# Antibody mutations at a CTP synthetase interface

The target is CTP synthetase from a Halobacteriales archaeon.

Target sequence: MKIIFFGSGGDLSFSLSNQGFEIEEMPTSGDVYAPPADLILDADLLVITDTSDPTGILLCRELNPDIKTIVYSKDELSDFLRPQIDFALDPQLFPPDLVAEEISNLFS

Starting antibody Fv, numbered sequentially along each chain: VH: EVQLVESGGGLVQPGGSLRLSCVASGFTFSRFDMNWVRQAPGKGLEWLSYIEAFSGTIYYADSVKGRFTISRDNAKNSMYLQMNSLRAEDTAVYYCVRTPHPKHYTPRDENATSWGQGTLVTVSS VL: DIVMTQSPLSLPVTPGEPASISCRSSQSLSALQSRLIDWYLQKPGQSPQLLIYLLSQRYSGVPDRFSGSGSGTDFTLKISRVEAEDVGVYYCMQRSDLLTFGQGTRLEIK

Predicted starting complex, target first:
């Protein structure tokens, strides 16, 4: 099970690694870096903690339109991203260990 | 300020038809799922129909399926309920209810579930 | 089909005392589904007013004496000190699978 992170993984990335997921964190916004196509096609889940630059996110979803996509952020979703997101989870409501367990359940 | 204003209620005979309207303001209408909910006199709340914001997928309660038709017009910030083959048991206050996407968990009041004031439909012979 | 069952259906309370209203789902809700529990107060002659959304979030203007909690099958609205203005019918609602409402709990001052 491979997860691509856009933004800082923090405690969520740690909790998911403890569940046995392979984590690939992408550069922060402001870098012009697209994930390799083989990484996108091999990924099972896209996790977004920084919604400020959707370019890499949109590329991932164009190449792998069935990839599950989760936002873990307090930020309001843009109108363009909103229909692309399977779950939007606010860290105020959902601690990282809970989110990691729910993600693990989606793939079990 | 979120506002939902229902209209089109009134007195109608059994077997008749009526079209309810709901006009929305104070929020981006196209972002929200929309519902009709009714309350018969002295009774509880009954969900009737649901129309999803993005997919446009529609659901009906069994009690109204085949008789009622929900629709929305995002350009007019409006939702409608066409009610046909009305029965005495359809007598109720009808509410327009907006709900946020069920998988978008944002603890913000501007995204919370909101209700209109209701419009009375009386079906009487 | 998620059925929500409220208890009690009638709740007489002395002003200043606590009150508790239970809402039980017909099937166990996941941690995510459990967040999609809202609570309403319907005062006489009015439409339902939102009190609590996302299980435990108070709507703006709702006094902090109202709180919501729960998980799985059991959900609770608590009022730490009942006031005369709290009279009305309370409804729970789940919105993880369409909408379903509890039957209502009529709170009255005794």
């Amino acid at each position: 099970m491979k997860i691509i992170f856009f933004g800082s993984g923090g405690d969520l990335s740690f909790s998911l690694s403890n569940q046995g997921f392979e984590i690939e964190e992408m550069p922060t916004s402001g870098d012009v870096y697209a994930p390799p196509a083989d990484l996108i096609l091999d990924a099972d889940l896209l996790v977004i903690t920084d919604t400020s630059d959707p370019t890499g996110i949109l590329l991932c979803r164009e190449l792998n339109p069935d990839i599950k996509t989760i936002v873990y952020s307090k930020d309001e979703l843009s109108d363009f991203l909103r229909p692309q997101i399977d779950f939007a989870l606010d860290p105020q409501l959902f601690p990282p260990d809970l989110v990691a367990e729910e993600i693990s359940n989606l793939f079990s | 300020e979120v506002q939902l204003v229902e209209s089109g209620g009134g007195l109608v005979q059994p077997g008749g038809s009526l079209r309810l309207s709901c006009v929305a303001s104070g929020f981006t209408f196209s972002r929200f799922d929309m519902n009709w909910v009714r309350q018969a006199p002295g009774k509880g709340l009954e969900w009737l129909s649901y129309i999803e914001a993005f997919s446009g997928t529609i659901y009906y309660a069994d009690s109204v399926k085949g008789r009622f038709t929900i629709s929305r017009d995002n350009a007019k910030n409006s939702m409608y309920l066409q009610m046909n083959s009305l029965r005495a048991e359809d007598t109720a206050v009808y509410y327009c209810v907006r709900t946020p996407h069920p998988k978008h968990y944002t603890p913000r009041d501007e995204n919370a579930t909101s209700w209109g004031q209701g419009t009375l439909v009386t079906v009487s012979s | 089909d998620i059925v929500m069952t409220q208890s009690p259906l009638s709740l007489p309370v002395t002003p200043g005392e606590p009150a508790s209203i239970s809402c039980r789902s017909s099937q166990s809700l996941s941690a995510l589904q459990s967040r999609l529990i809202d609570w309403y107060l319907q005062k006489p002659g009015q439409s339902p007013q939102l009190l609590i959304y996302l299980l435990s979030q108070r709507y703006s203007g709702v006094p902090d004496r109202f709180s919501g909690s729960g998980s799985g099958t059991d959900f609770t609205l608590k009022i730490s000190r009942v006031e005369a203005e709290d009279v009305g019918v309370y409804y729970c609602m789940q919105r993880s699978d369409l909408l379903t409402f509890g039957q209502g709990t009529r709170l009255e001052i005794k």

All structures and binding effects described here are computed by a model, not measured in a laboratory.

## The CDR-H3 loop

What does heavy-chain Y105L do to the starting design?

Prediction: Binding is expected to be weaker. Like tyrosine, leucine lies against target L89 and F94 and hydrogen-bonds backbone to backbone with target A88, but the broader ring may cover this hydrophobic patch better. The starting design remains the parent, the best design so far, on which each candidate is built and judged.

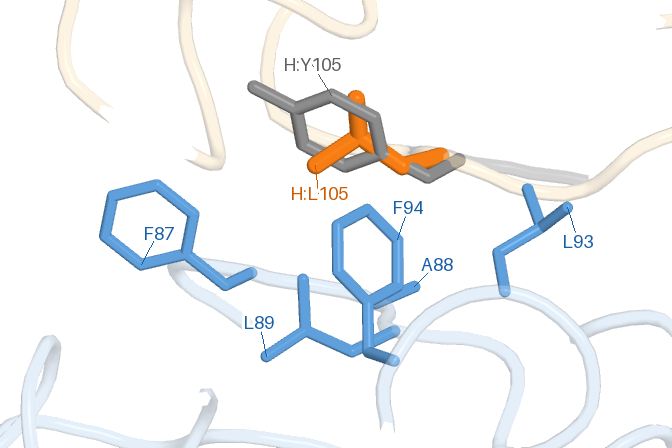
Heavy-chain Y105L near target A88, L89 and F94, with the old side chain gray, the new one orange and target residues blue. Dashes in these pictures mark polar contacts in a single prediction; some don't hold up in repeat predictions, and the text doesn't count them.

How does heavy-chain K103I+Y105F fare?

Prediction: The pair is computed to be highly unfavorable. In the parent, heavy-chain K103 rests on target F87 and, like Y105, bonds to the backbone of target A88. The candidate cannot be placed reliably, so its contacts are unknown, and neither mutation can be blamed alone.

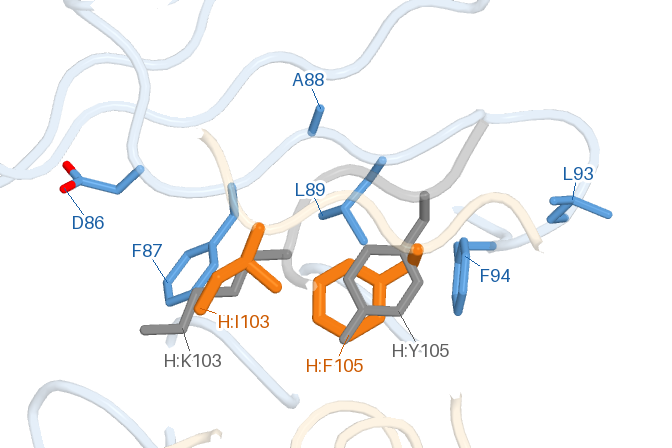
Heavy-chain K103I+Y105F with target F87, A88, L89 and F94.

What follows from heavy-chain H104R+Y105K?

Prediction: Modelled binding is far weaker. The parent's heavy-chain H104 nestles among target L77, R82 and A88 and bonds to the backbone of target I85. No dependable binding geometry emerges for the candidate, though added positive charges plausibly suit neither target R82 nor the hydrophobic surface nearby.

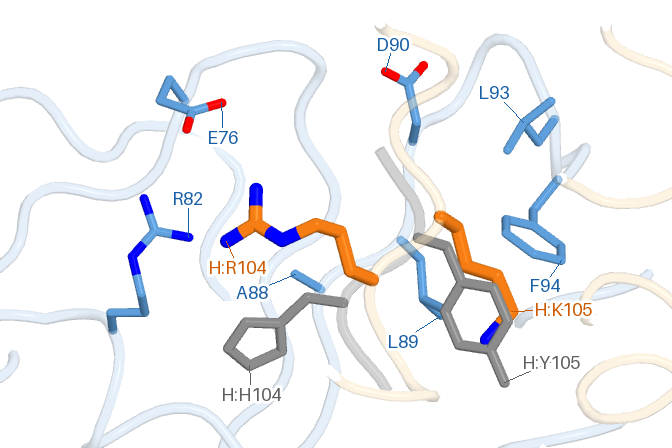
Heavy-chain H104R+Y105K, overlaid on the parent's pose, with target R82, A88, L89 and F94.

What about heavy-chain Y105N+R108K?

Prediction: These mutations are expected to reduce affinity greatly. Heavy-chain R108 originally bonds to the backbone of target K74 and forms a salt bridge with target E76. Lysine keeps the charge with less hydrogen-bonding capacity, while asparagine gives up tyrosine's ring. The candidate's placement is too uncertain to show what replaces the old contacts.

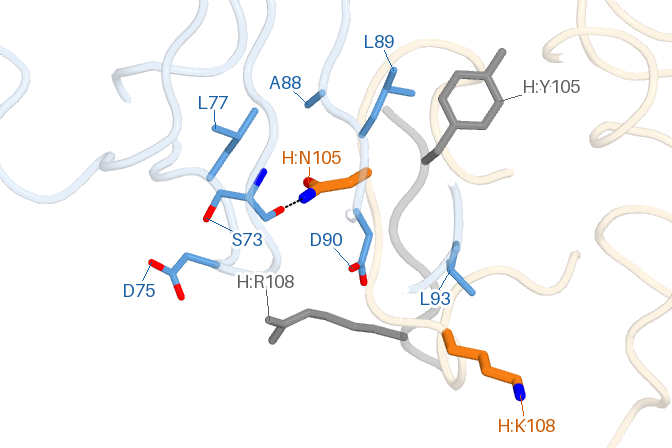
Heavy-chain Y105N+R108K with target S73, D75, A88 and L89.

How does heavy-chain R108Y + light-chain A31V compare?

Prediction: The combination is computed to be unfavorable. Tyrosine keeps the bond to target K74 and lies along target K74, D75 and E76, but cannot form a salt bridge. In CDR-L1, valine touches target L98 just as alanine does. Losing charge beside an acidic loop is a plausible cause, though the mutations are not separated.

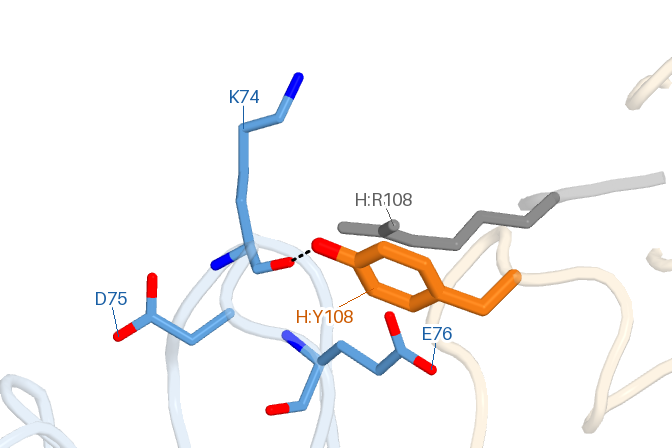
Heavy-chain R108Y with target K74, D75 and E76.

What happens with heavy-chain Y105K+N111D?

Prediction: Expected affinity falls sharply. The parent's heavy-chain N111 hydrogen-bonds to target E76, which aspartate might repel, and lysine puts a charge where tyrosine meets hydrophobic residues. Without a trustworthy model of this complex, both explanations are tentative.

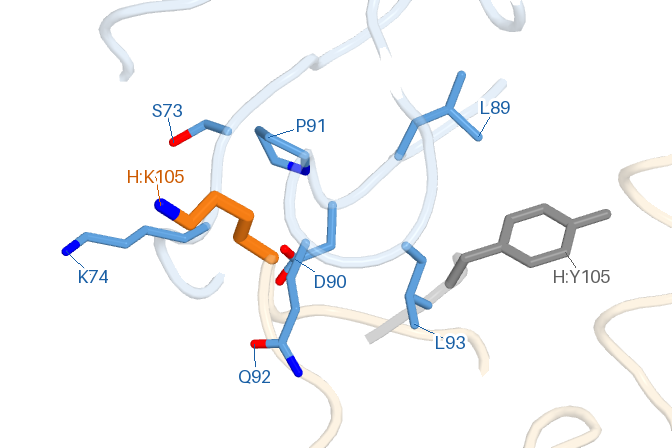
Heavy-chain Y105K, overlaid on the parent's pose, with target L89, D90 and L93.

What is the effect of heavy-chain P107T+R108G?

Prediction: Computed binding is much weaker. Proline rests against target D90 and L93, while threonine still touches L93 and hydrogen-bonds to D90. Glycine loses arginine's hold on target K74 and E76. That loss, perhaps with a more flexible loop, appears to outweigh even a new salt bridge between heavy-chain E110 and target R82.

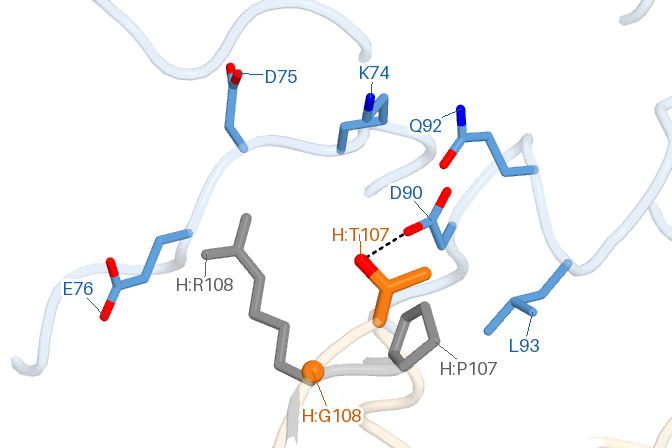
Heavy-chain P107T+R108G with target K74, E76, D90 and L93.

## The light-chain loops

Does light-chain R35G alter binding?

Prediction: It is expected to reduce affinity. This CDR-L1 arginine lies across target L93 and F94, whereas glycine makes no lasting contact. Arginine's long side chain probably serves here as a packing surface.

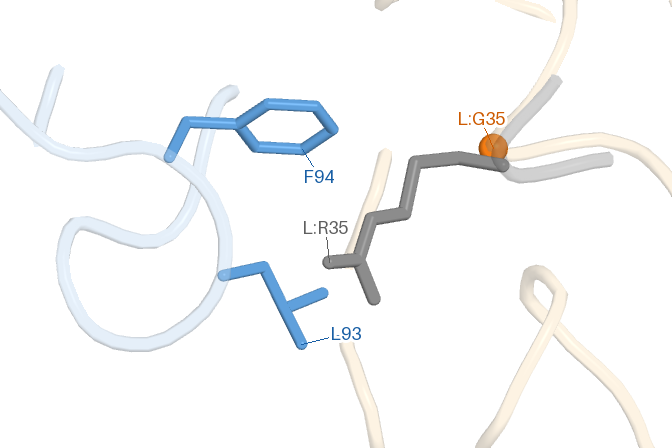
Light-chain R35G with target L93 and F94.

And light-chain L54I?

Prediction: This mutation is computed to be strongly unfavorable. The CDR-L2 leucine only grazes target L93, and isoleucine meets it more fully. Elsewhere, light-chain A31 gains contact with target E102, while heavy-chain R108 loses its salt bridge to target E76. The local contacts do not explain so large a drop.

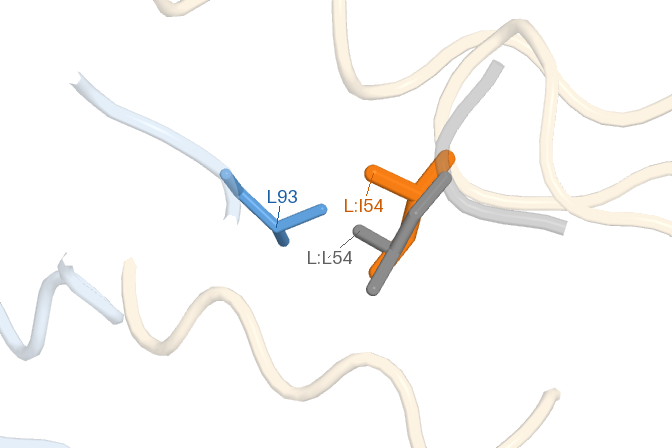
Light-chain L54I with target L93.

## The surface around target R82

What does heavy-chain R31N bring?

Prediction: It is expected to enhance affinity. The CDR-H1 arginine forms salt bridges with target E76 and D79 but sits against the positively charged target R82. Asparagine still touches target R82 and bonds to the backbone of target D79, suggesting that relief from repulsion outweighs the lost salt bridges. This candidate becomes the parent.

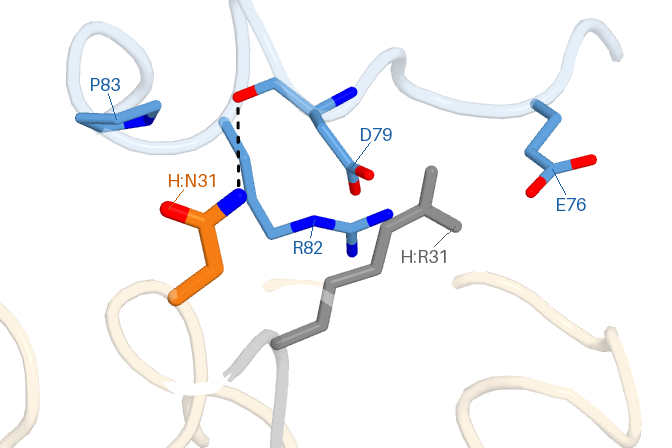
Heavy-chain R31N with target E76, D79 and R82.

How does heavy-chain F54W+H104F fare?

Prediction: Modelled binding is stronger. In CDR-H2, tryptophan covers target R82 and P83 as phenylalanine does, with a larger ring. Heavy-chain F104 keeps contact with target R82 and A88, leaves L77, and trades histidine's hydrogen bond to target I85 for packing. Heavy-chain K103 also gains bonds to the target backbone at R82 and I85. The fit may be closer overall, but neither mutation earns sole credit. Both join R31N in the new parent.

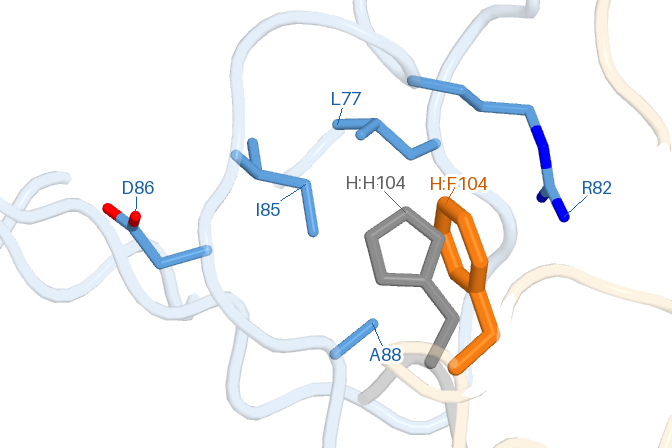
Heavy-chain H104F with target L77, R82, I85 and A88.

What comes of heavy-chain W54I + light-chain R35M?

Prediction: Together they are computed to be unfavorable. Isoleucine retains target P83 but loses R82, and methionine retains target F94 but loses L93. Heavy-chain K103 also gives up its newly gained bonds. Reduced coverage may be responsible, even though heavy-chain E110 and N111 now reach target R82.

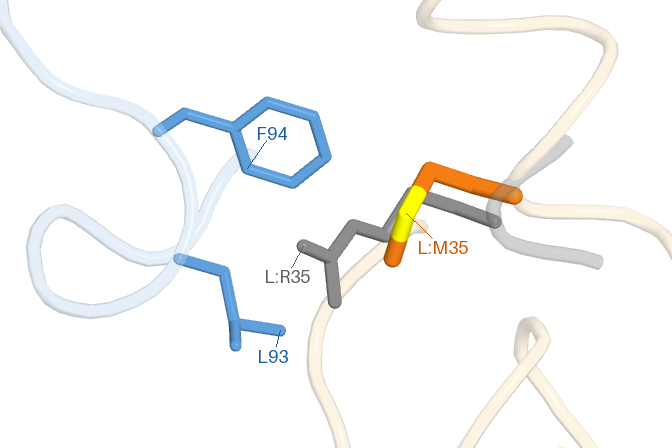
Light-chain R35M with target L93 and F94.

## CDR-H3 along the target strand

What does heavy-chain T106R do?

Prediction: A large reduction in affinity is expected. Both residues touch target A88, and arginine adds bonds to the target backbone at S73 and D75. However, heavy-chain Y105 loses its backbone bond with target D90, so the bulkier neighbor may disturb the loop's pairing with the strand.

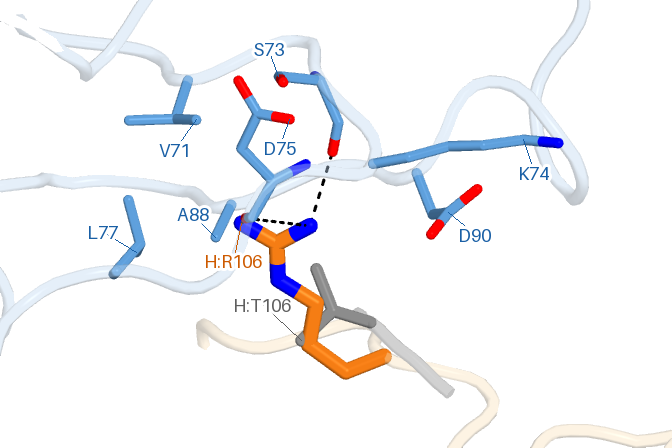
Heavy-chain T106R with target S73, D75, A88 and D90.

How does heavy-chain K103Y compare?

Prediction: Computed binding is weaker. Tyrosine preserves contact with target F87 and backbone pairing with target A88, but loses lysine's bonds to the target backbone at R82, P83 and I85. Lysine's flexible, charged tip probably suits these carbonyl oxygens better than a rigid ring does.

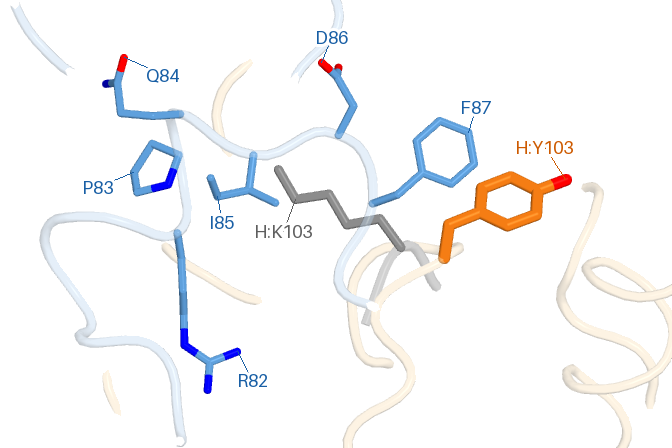
Heavy-chain K103Y with target R82, P83, I85 and F87.

What results from heavy-chain N31D+F104H?

Prediction: The pair is computed to be very unfavorable. Aspartate gains a salt bridge with target R82 but replaces asparagine's bond to target D79 with a close approach of like charges. Histidine recovers its earlier contacts, while heavy-chain K103 loses its bonds to target R82 and I85. Either mutation could contribute.

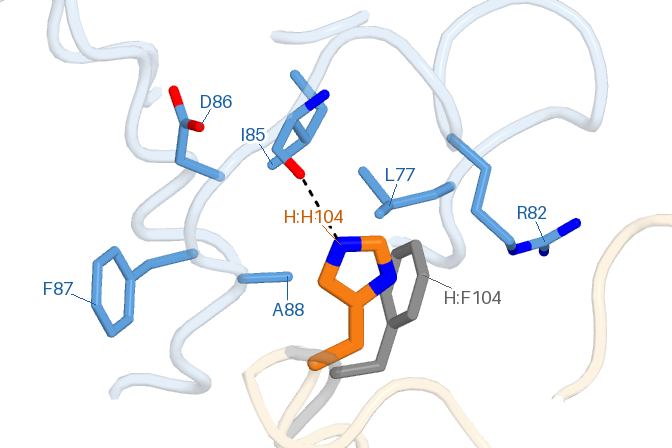
Heavy-chain F104H with target L77, R82, I85 and A88.

What about heavy-chain Y105R?

Prediction: Binding is expected to be far weaker. Arginine keeps tyrosine's contacts with target F87, L89 and F94 and its backbone bonds with target A88 and D90. The contacts alone do not explain the result, but holding a charge against this hydrophobic patch is probably costly.

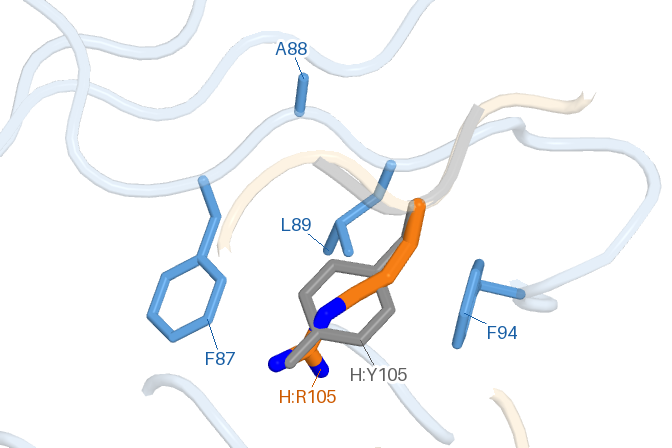
Heavy-chain Y105R with target F87, A88, L89 and F94.

## The whole interface

The best design carries heavy-chain R31N+F54W+H104F, and its predicted binding is far stronger than that of the starting design.

Final sequence: VH: EVQLVESGGGLVQPGGSLRLSCVASGFTFSNFDMNWVRQAPGKGLEWLSYIEAWSGTIYYADSVKGRFTISRDNAKNSMYLQMNSLRAEDTAVYYCVRTPHPKFYTPRDENATSWGQGTLVTVSS VL: DIVMTQSPLSLPVTPGEPASISCRSSQSLSALQSRLIDWYLQKPGQSPQLLIYLLSQRYSGVPDRFSGSGSGTDFTLKISRVEAEDVGVYYCMQRSDLLTFGQGTRLEIK

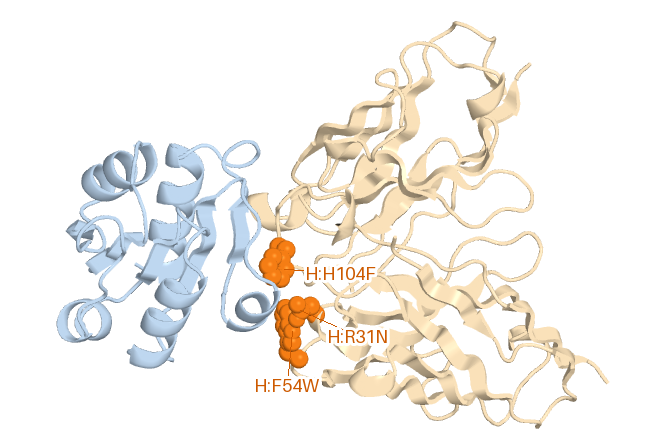
The final complex, with the target pale blue, the antibody pale orange and the side chains of heavy-chain R31N+F54W+H104F as orange spheres.

The predictions favor a CDR-H3 that pairs with the target backbone at A88 and D90. On the heavy chain, they prefer lysine at 103 to reach the target backbone, tyrosine at 105 over the hydrophobic patch, and threonine over bulky arginine at 106. Heavy-chain P107 and R108, the latter beside the target's acidic loop, also seem worth keeping, although they are changed only in combinations.

Near target R82, the predictions favor neutral, polar asparagine at heavy-chain 31 and, as a pair, tryptophan at heavy-chain 54 and phenylalanine at 104. Against target L93 and F94, they favor a long arginine at light-chain 35, with leucine rather than isoleucine at light-chain 54.

They discourage positive charge at heavy-chain 105, trimming side chains that cover the hydrophobic patch, and probably either charge at heavy-chain 31, which lies near both target D79 and R82. They also caution against gaining side-chain hydrogen bonds at the expense of backbone pairing.